# Nanobody recognition of blasticidin-S deaminase

Blasticidin-S deaminase from Aspergillus terreus is an enzyme that inactivates the antibiotic blasticidin S. The site considered here comprises a helix near its N-terminus and the neighbouring strands and loops.

Target sequence: MPLSQEESTLIERATATINSIPISEDYSVASAALSSDGRIFTGVNVYHFTGGPCAELVVLGTAAAAAAGNLTCIVAIGNENRGILSPCGRCRQVLLDLHPGIKAVVKDSDGQPTAVGIRELLPSGYMNRA

Starting nanobody (VHH): EVQLVESGGGLVQPGGSLTLSCAASGSSLTIYFMAWYRQAPGKKRELVAGIYTSGITNYMDSVKGRFTISRDNAKNSVYLQMNSLRAEDTAVYYCAATTNILNLQYNSLEYWGQGTLVTVSS

Here is the predicted structure of the unmutated complex.
């Protein structure tokens, strides 16, 4: 399936964000997410051996601070031509819990970009008892 | 096969202005990113400005406020308006582009023009 314009715009926004900063091992991934109200939020990871946030988590916090409500699509782009990166396991669980309808743009088996629902990315994820 | 043709280079006095143009032909695919690079004698080629299909722009620090990049998506053309030109802006300017959404990071763009010389000199 071809990417939607919204998905392409998120890739462009995250790419522009990571390209605008010096190459770094500490700030090496940018993320962009679309909210249900049409706004786009961006953020960059903070790497630290003690467990700093992935770029996706920084975006979630930024969107929450702006009262954005539900996020509908998210992507992460690595520096140094790494391109689209899939969310790590922690980020998949946080996305599932806080934005269960979200899609993440990832690479498919042919290396092509595709948007995938969070439940498909973390099947049988951790669930609290009802 | 995408072909890029630059124009608009020339000799200009310090403080002057030039507009560079680049036309892309031969593509049935979306050109996701178009950019201007420059290379002065004895220096490495460097990104000057870039523009995505969405209109998002990127500039090197030394040209911010003086240069403006724009594009016409219907014509697959990109333009660089260069104002307040300085001697250090003297270089061969190259247009570059990619049709690959997976390769929007500028170090390995697929298509390059032949370059147009800009000389800033009194």
């Amino acid at each position: 399936m071809p990417l939607s314009q919204e998905e392409s715009t998120l890739i462009e926004r995250a790419t522009a964000t990571i390209n605008s900063i010096p190459i770094s091992e500490d700030y090496s991934v940018a993320s962009a997410a679309l909210s249900s109200d049409g706004r786009i939020f961006t953020g960059v990871n903070v790497y630290h051996f003690t467990g700093g946030p992935c770029a996706e988590l920084v975006v979630l916090g930024t969107a929450a601070a702006a009262a954005a409500g539900n996020l509908t699509c998210i992507v992460a782009i690595g520096n140094e031509n790494r391109g689209i990166l899939s969310p790590c396991g922690r980020c998949r669980q946080v996305l599932l819990d806080l934005h269960p309808g979200i899609k993440a743009v990832v690479k498919d088996s042919d290396g092509q970009p595709t948007a995938v629902g969070i439940r498909e990315l973390l099947p049988s994820g951790y669930m609290n008892r009802a | 096969e995408v072909q890029l043709v630059e124009s608009g280079g020339g000799l200009v006095q310090p403080g002057g202005s030039l507009t560079l143009s680049c036309a892309a032909s031969g593509s049935s695919l979306t050109i996701y990113f178009m950019a201007w690079y420059r290379q002065a004698p004895g220096k490495k080629r460097e990104l000057v400005a870039g523009i995505y299909t969405s209109g998002i722009t990127n500039y090197m620090d030394s040209v911010k406020g003086r240069f403006t990049i724009s594009r016409d998506n219907a014509k697959n053309s990109v333009y660089l308006q260069m104002n307040s030109l300085r001697a250090e802006d003297t270089a061969v300017y190259y247009c570059a582009a990619t049709t690959n959404i997976l390769n929007l990071q500028y170090n390995s763009l697929e298509y390059w023009g032949q370059g147009t010389l800009v000389t800033v000199s009194s």

Numbering runs sequentially along each chain and follows no antibody scheme. All structures and effects are computed, not measured, and come from comparing predicted interfaces.

At the start, the binder's CDR2 loop meets target helix residues E12, R13 and A16, while CDR3 reaches target L3, I11, E12, G78, N81 and P113. Each variant is compared with the parent sequence, the best design up to that point.

## L104->T

With L104->T in CDR3, predicted affinity is about the same, and the parent sequence stays. Leucine rests against target E12, whereas threonine touches target T15 and hydrogen-bonds to N19. Binder I101 and L102 also exchange partners, so gains and losses may cancel.

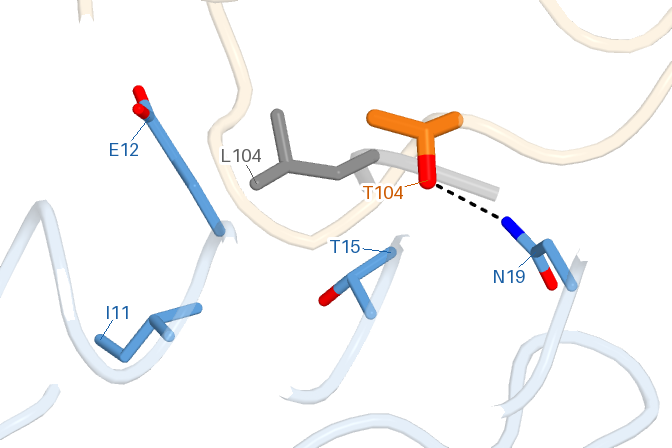
L104->T, with the old side chain gray, the new one orange, and target I11, E12, T15 and N19 blue. Dashes in these pictures mark polar contacts in a single prediction; the description keeps to bonds found in a majority of the models.

## N103->K

The CDR3 substitution N103->K gives slightly higher predicted affinity and enters the parent sequence. Neither side chain makes a lasting contact with the target, and binder I101 loses touch with target P113. The contacts do not explain the gain.

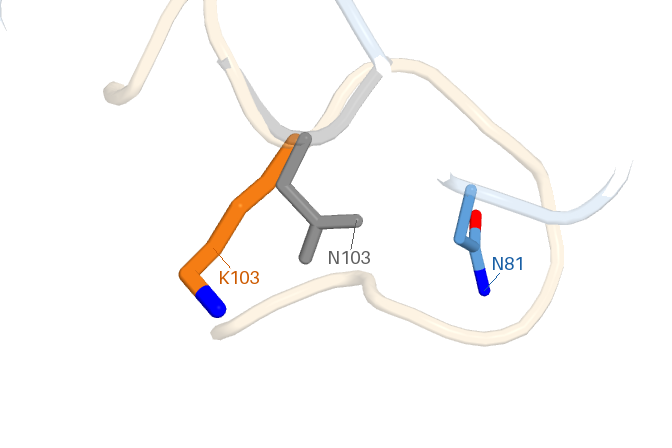
N103->K beside target N81.

## S28->D

S28->D in CDR1 leaves predicted affinity essentially unchanged and is not kept. Both serine and aspartate lie away from the target, which probably explains why the added charge matters little.

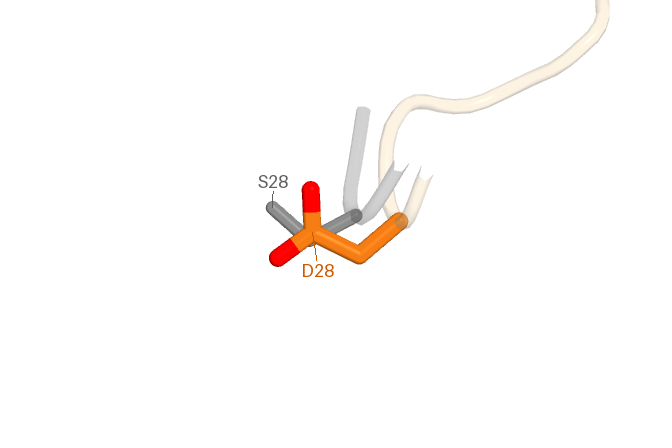
S28->D, with no target residue near enough to draw.

## Y52->K and Y106->D

A variant combining Y52->K in CDR2 with Y106->D in CDR3 is far less likely to bind, by the model, and is discarded. In the parent sequence, Y52 lies across target E12, T15 and A16 and hydrogen-bonds to N19, which binder Y106 also touches. The variant cannot be placed reliably. Trading two aromatic rings for charges plausibly removes packing along the helix, but the two effects cannot be separated.

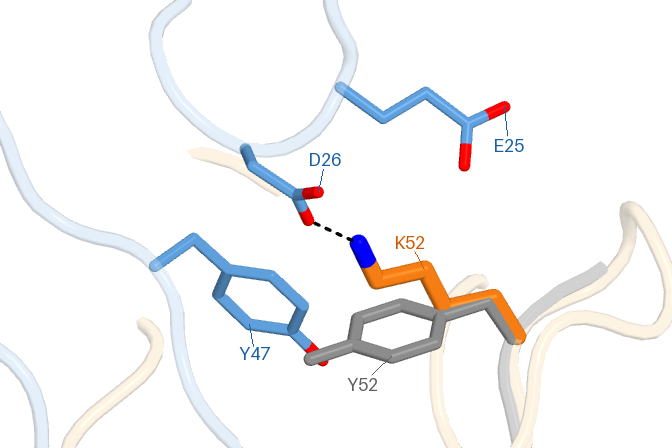
Y52->K with target E25, D26 and Y47, the old binder overlaid on the new pose.

## L102->A and K103->N

Predicted affinity is slightly higher with L102->A and K103->N in CDR3, and both are carried forward. Leucine touches target I84 and P113, while alanine keeps only P113. The restored N103 hydrogen-bonds to the backbone of target N81, and binder I101 regains target P113.

The new parent sequence differs from the start only by L102->A, so its edge over the start belongs to alanine. A smaller side chain may let the loop settle more comfortably.

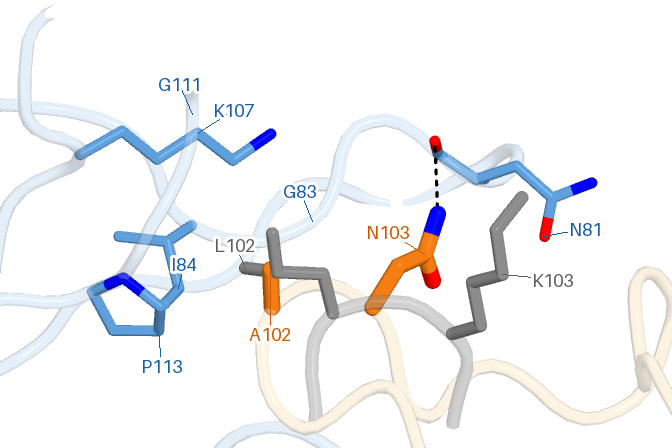
L102->A and K103->N near target N81, G83, I84 and P113.

## L104->R

L104->R makes the nanobody far less likely to bind, by the model, so leucine stays. Leucine lies against target E12, and with arginine no dependable pose emerges. A nearby glutamate does not guarantee a salt bridge. Since the small, polar threonine is tolerated, arginine's length or charge is the likely difficulty.

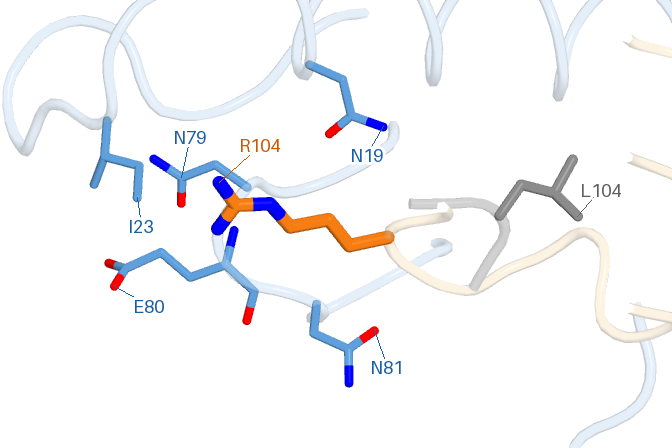
L104->R with target N19, I23, E80 and N81, the old binder overlaid on the new pose.

## N103->K and Q105->G

Together, N103->K and Q105->G in CDR3 lower predicted affinity, and neither is retained. Binder Q105 hydrogen-bonds to the backbone of target G78, N81, R82 and G83, whereas glycine only grazes N81. Lysine preserves the bond from position 103 to target N81 and adds packing against N81 and R82. Losing the glutamine amide, which can both donate and accept hydrogen bonds, seems the likelier cause, although no variant tests it alone.

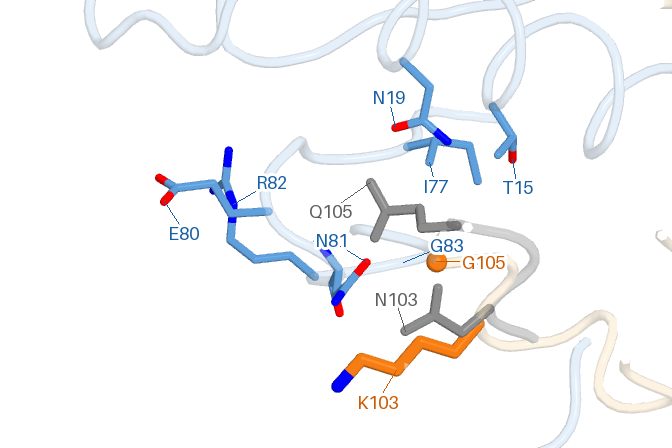
N103->K and Q105->G near target E80, N81, R82 and G83.

## Y52->I

Predicted affinity is far lower with Y52->I, and tyrosine is kept. Its contacts with target E12, T15, A16 and N19 give way to an uncertain placement of the binder. Hydrophobicity alone appears insufficient, as isoleucine offers neither a flat ring to cover the helix nor a hydroxyl to reach N19.

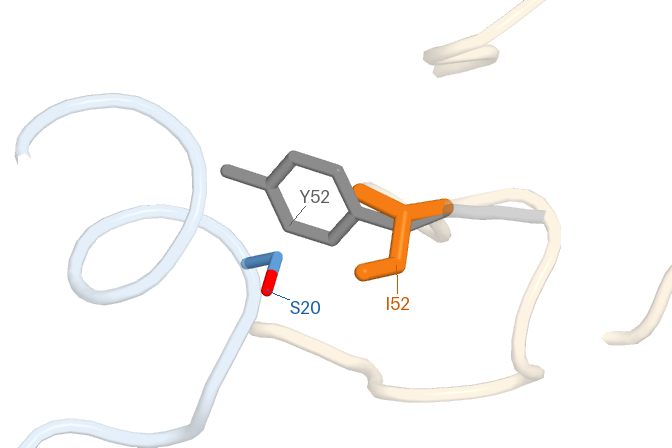
Y52->I with target S20, the old binder overlaid on the new pose.

## I101->F

The CDR3 variant I101->F is far less likely to bind, by the model, and is dropped. Isoleucine nestles among target L3, S8, I11 and P113, a mostly nonpolar patch. Phenylalanine yields no trustworthy pose, suggesting that its rigid ring is too bulky for this space.

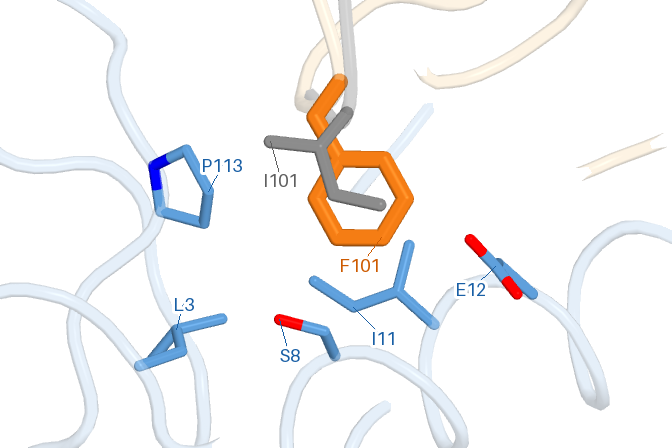
I101->F among target L3, S8, I11, E12 and P113.

## N103->T

N103->T lowers predicted affinity, leaving the parent sequence in place. Asparagine's hydrogen bond to the backbone of target N81 disappears, and threonine finds no stable partner. The binder shifts, with Q105 gaining target G83 and I84 while binder T53 and L104 lose contacts with target E12. Because lysine is tolerated earlier without the N81 bond, the shift may matter more than that bond does.

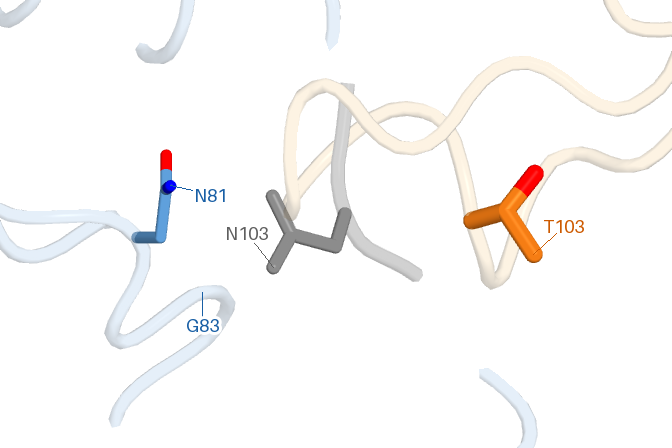
N103->T beside target N81 and G83.

## N58->I

With N58->I in CDR2, the nanobody is less likely to bind, by the model, and asparagine remains. It only brushes target N19, and isoleucine makes no lasting contact. The cost may be indirect, since binder Y52 loses its packing against target T15 and A16, and binder A102 leaves target P113.

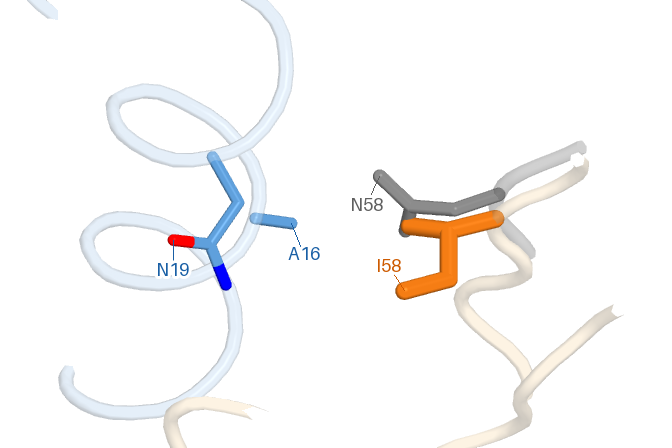
N58->I near target A16 and N19.

## S54->K

S54->K in CDR2 gives far lower predicted affinity and is rejected. Serine holds target E12 through both backbone and side-chain hydrogen bonds, while the lysine variant has no reliable pose. Despite its complementary charge, lysine is probably too long to reproduce this close arrangement.

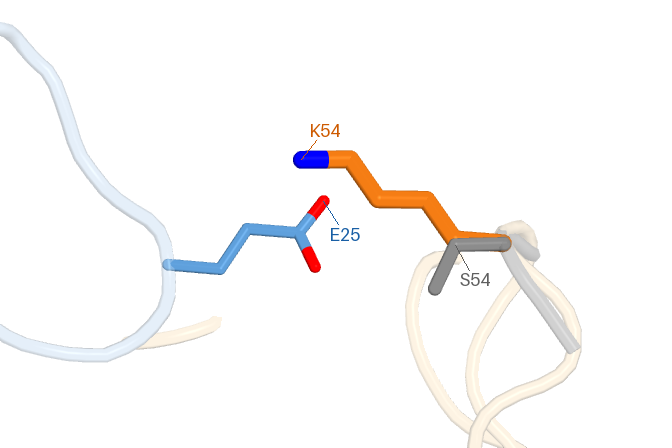
S54->K with target E25, the old binder overlaid on the new pose.

## S108->N

The CDR3 variant S108->N is about as likely to bind as the parent sequence, by the model, and is not adopted. Either residue merely skims target N81. Binder Q105 loses two hydrogen bonds, which new contacts from binder N103 and L104 may offset.

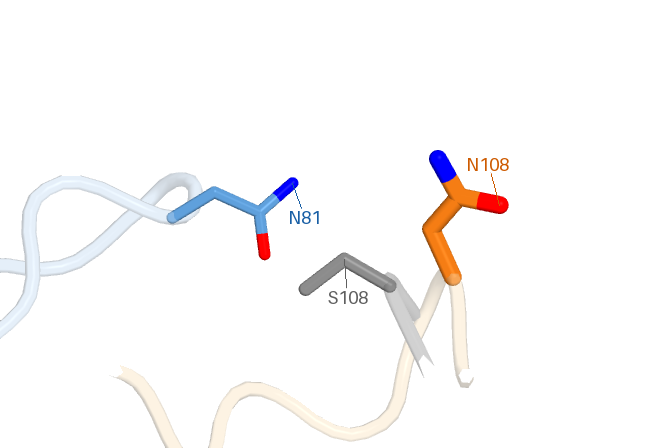
S108->N beside target N81.

## I101->M

Predicted affinity is lower with I101->M, so isoleucine stays. Methionine retains target S8, I11 and P113 but misses L3, and binder A102 loses target P113. A flexible chain may be easier to accommodate than phenylalanine, yet fit less snugly than branched isoleucine.

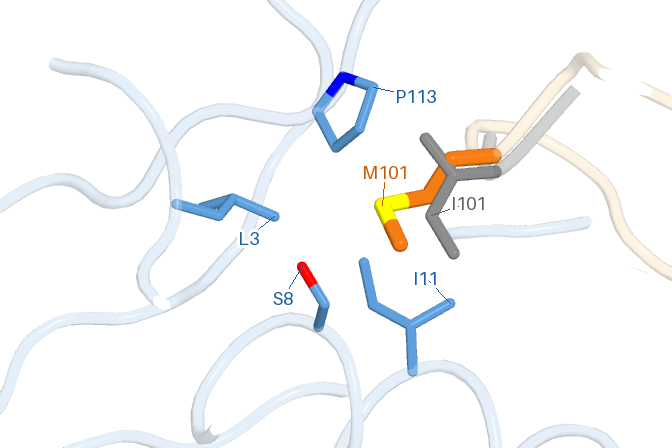
I101->M among target L3, S8, I11 and P113.

## F33->L and A102->L

Pairing F33->L in CDR1 with A102->L in CDR3 slightly lowers predicted affinity, and neither is kept. Position 33 has no consistent target contact in either form. L102 adds target Q112 to P113, but binder I101 loses P113 and binder N103 loses its bond to target N81. This agrees with the earlier preference for alanine, though F33->L may contribute.

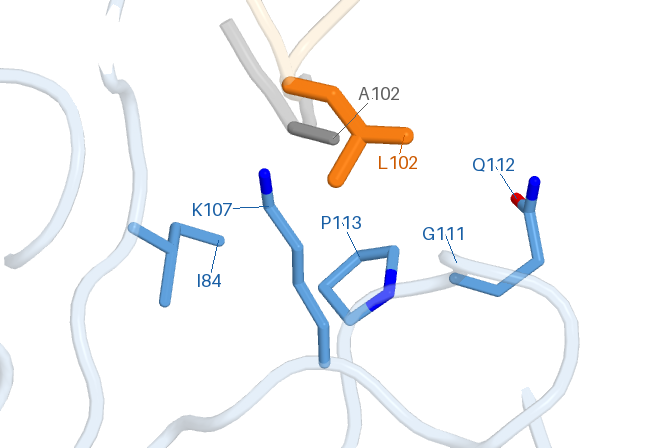
A102->L near target I84, Q112 and P113.

## I56->D

I56->D in CDR2 makes the nanobody more likely to bind, by the model, and joins the parent sequence. Isoleucine simply leans on target R13. Aspartate keeps that contact, forms a salt bridge with the arginine and also touches target A16. The charge pairing probably outweighs the lost bond between binder N103 and target N81.

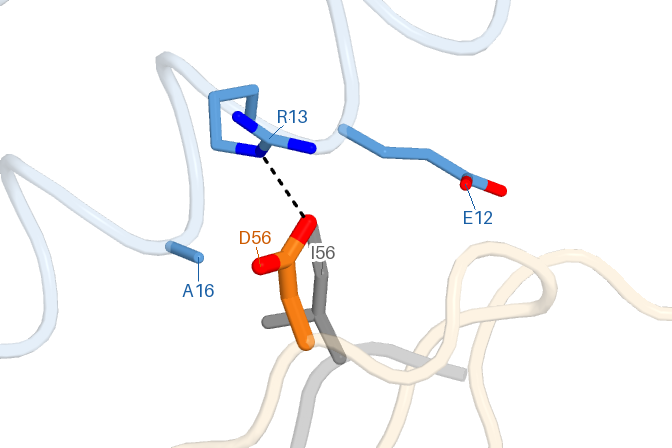
I56->D near target E12, R13 and A16.

## T53->H

Predicted affinity is higher with T53->H in CDR2, and this variant becomes the parent sequence. Threonine hydrogen-bonds to target E12 through both backbone and side chain, whereas histidine keeps only the backbone bond. The contacts leave the improvement unexplained.

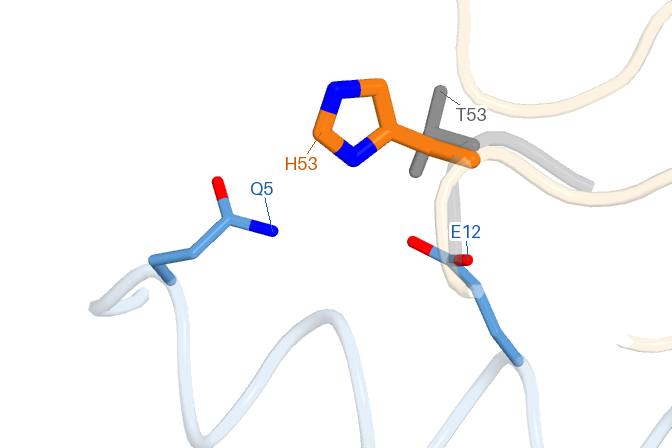
T53->H near target Q5 and E12.

## D56->I

The reversion D56->I lowers predicted affinity, so aspartate is retained. Isoleucine lies against target E12 and R13 but cannot form the salt bridge. The binder moves, and its Y52 and N58 lose hydrogen bonds to target N19 and A16, respectively. The charge pair thus appears useful with H53 present too.

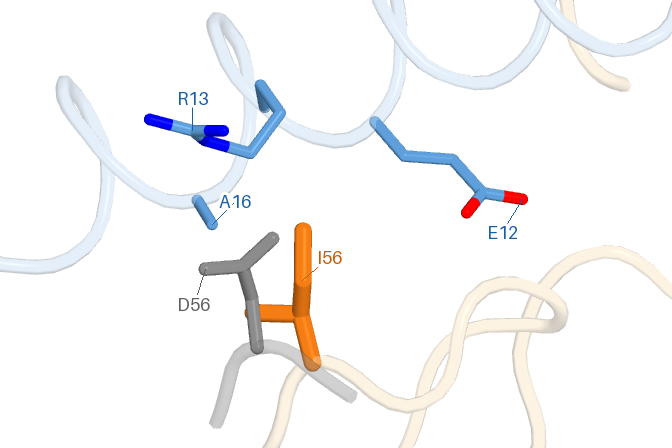
D56->I near target E12, R13 and A16.

## D56->F

The D56->F variant is less likely to bind, by the model, and the parent sequence stands. The ring contacts target R13 and A16 without a salt bridge, and in the altered pose binder Q105 loses target G83 and I84. Both nonpolar residues tried here trail aspartate, which suggests that charge counts for more than packing area.

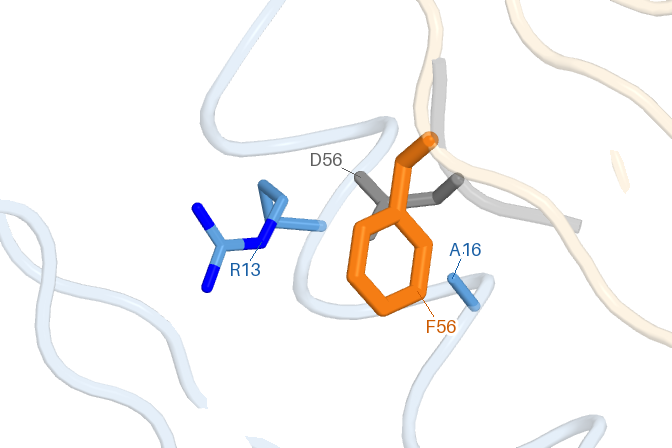
D56->F near target R13 and A16.

## The resulting interface

The best design overall is: EVQLVESGGGLVQPGGSLTLSCAASGSSLTIYFMAWYRQAPGKKRELVAGIYHSGDTNYMDSVKGRFTISRDNAKNSVYLQMNSLRAEDTAVYYCAATTNIANLQYNSLEYWGQGTLVTVSS

It carries T53->H, I56->D and L102->A. Its predicted affinity is far higher than that of the starting nanobody, and its interface is modelled with confidence.

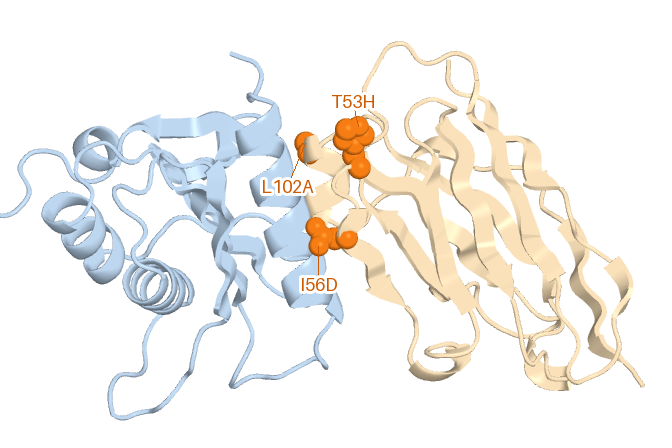
The whole final complex, with the target pale blue, the binder pale orange, and the side chains from T53->H, I56->D and L102->A as orange spheres.

## What the target asks of a binder

Along the target helix, the predictions favor a closely matched CDR2. Binder Y52 covers target E12, T15 and A16 and bonds to N19, the small, polar S54 holds target E12, and an acidic residue at 56 pairs with target R13. Binder N58 bonds to the backbone of target A16, and histidine is preferred to threonine at 53 for reasons that remain unclear.

In CDR3, they favor compact nonpolar side chains: I101 against target S8 and I11, A102 against target P113, and L104 against target E12, with threonine also tolerated at 104. Hydrogen-bonding residues complete the interface. Binder Q105 bonds to the backbone of target I84, Y106 to target K107, and the binder's N107 to target N19 and N81, though none is tested alone.

The predictions disfavor removing the ring at binder position 52, phenylalanine or methionine at 101, threonine at 103, and nonpolar replacements at 56 or 58. Long, basic side chains at 54 or 104 are strongly disfavored, even with the target's acidic E12 close by.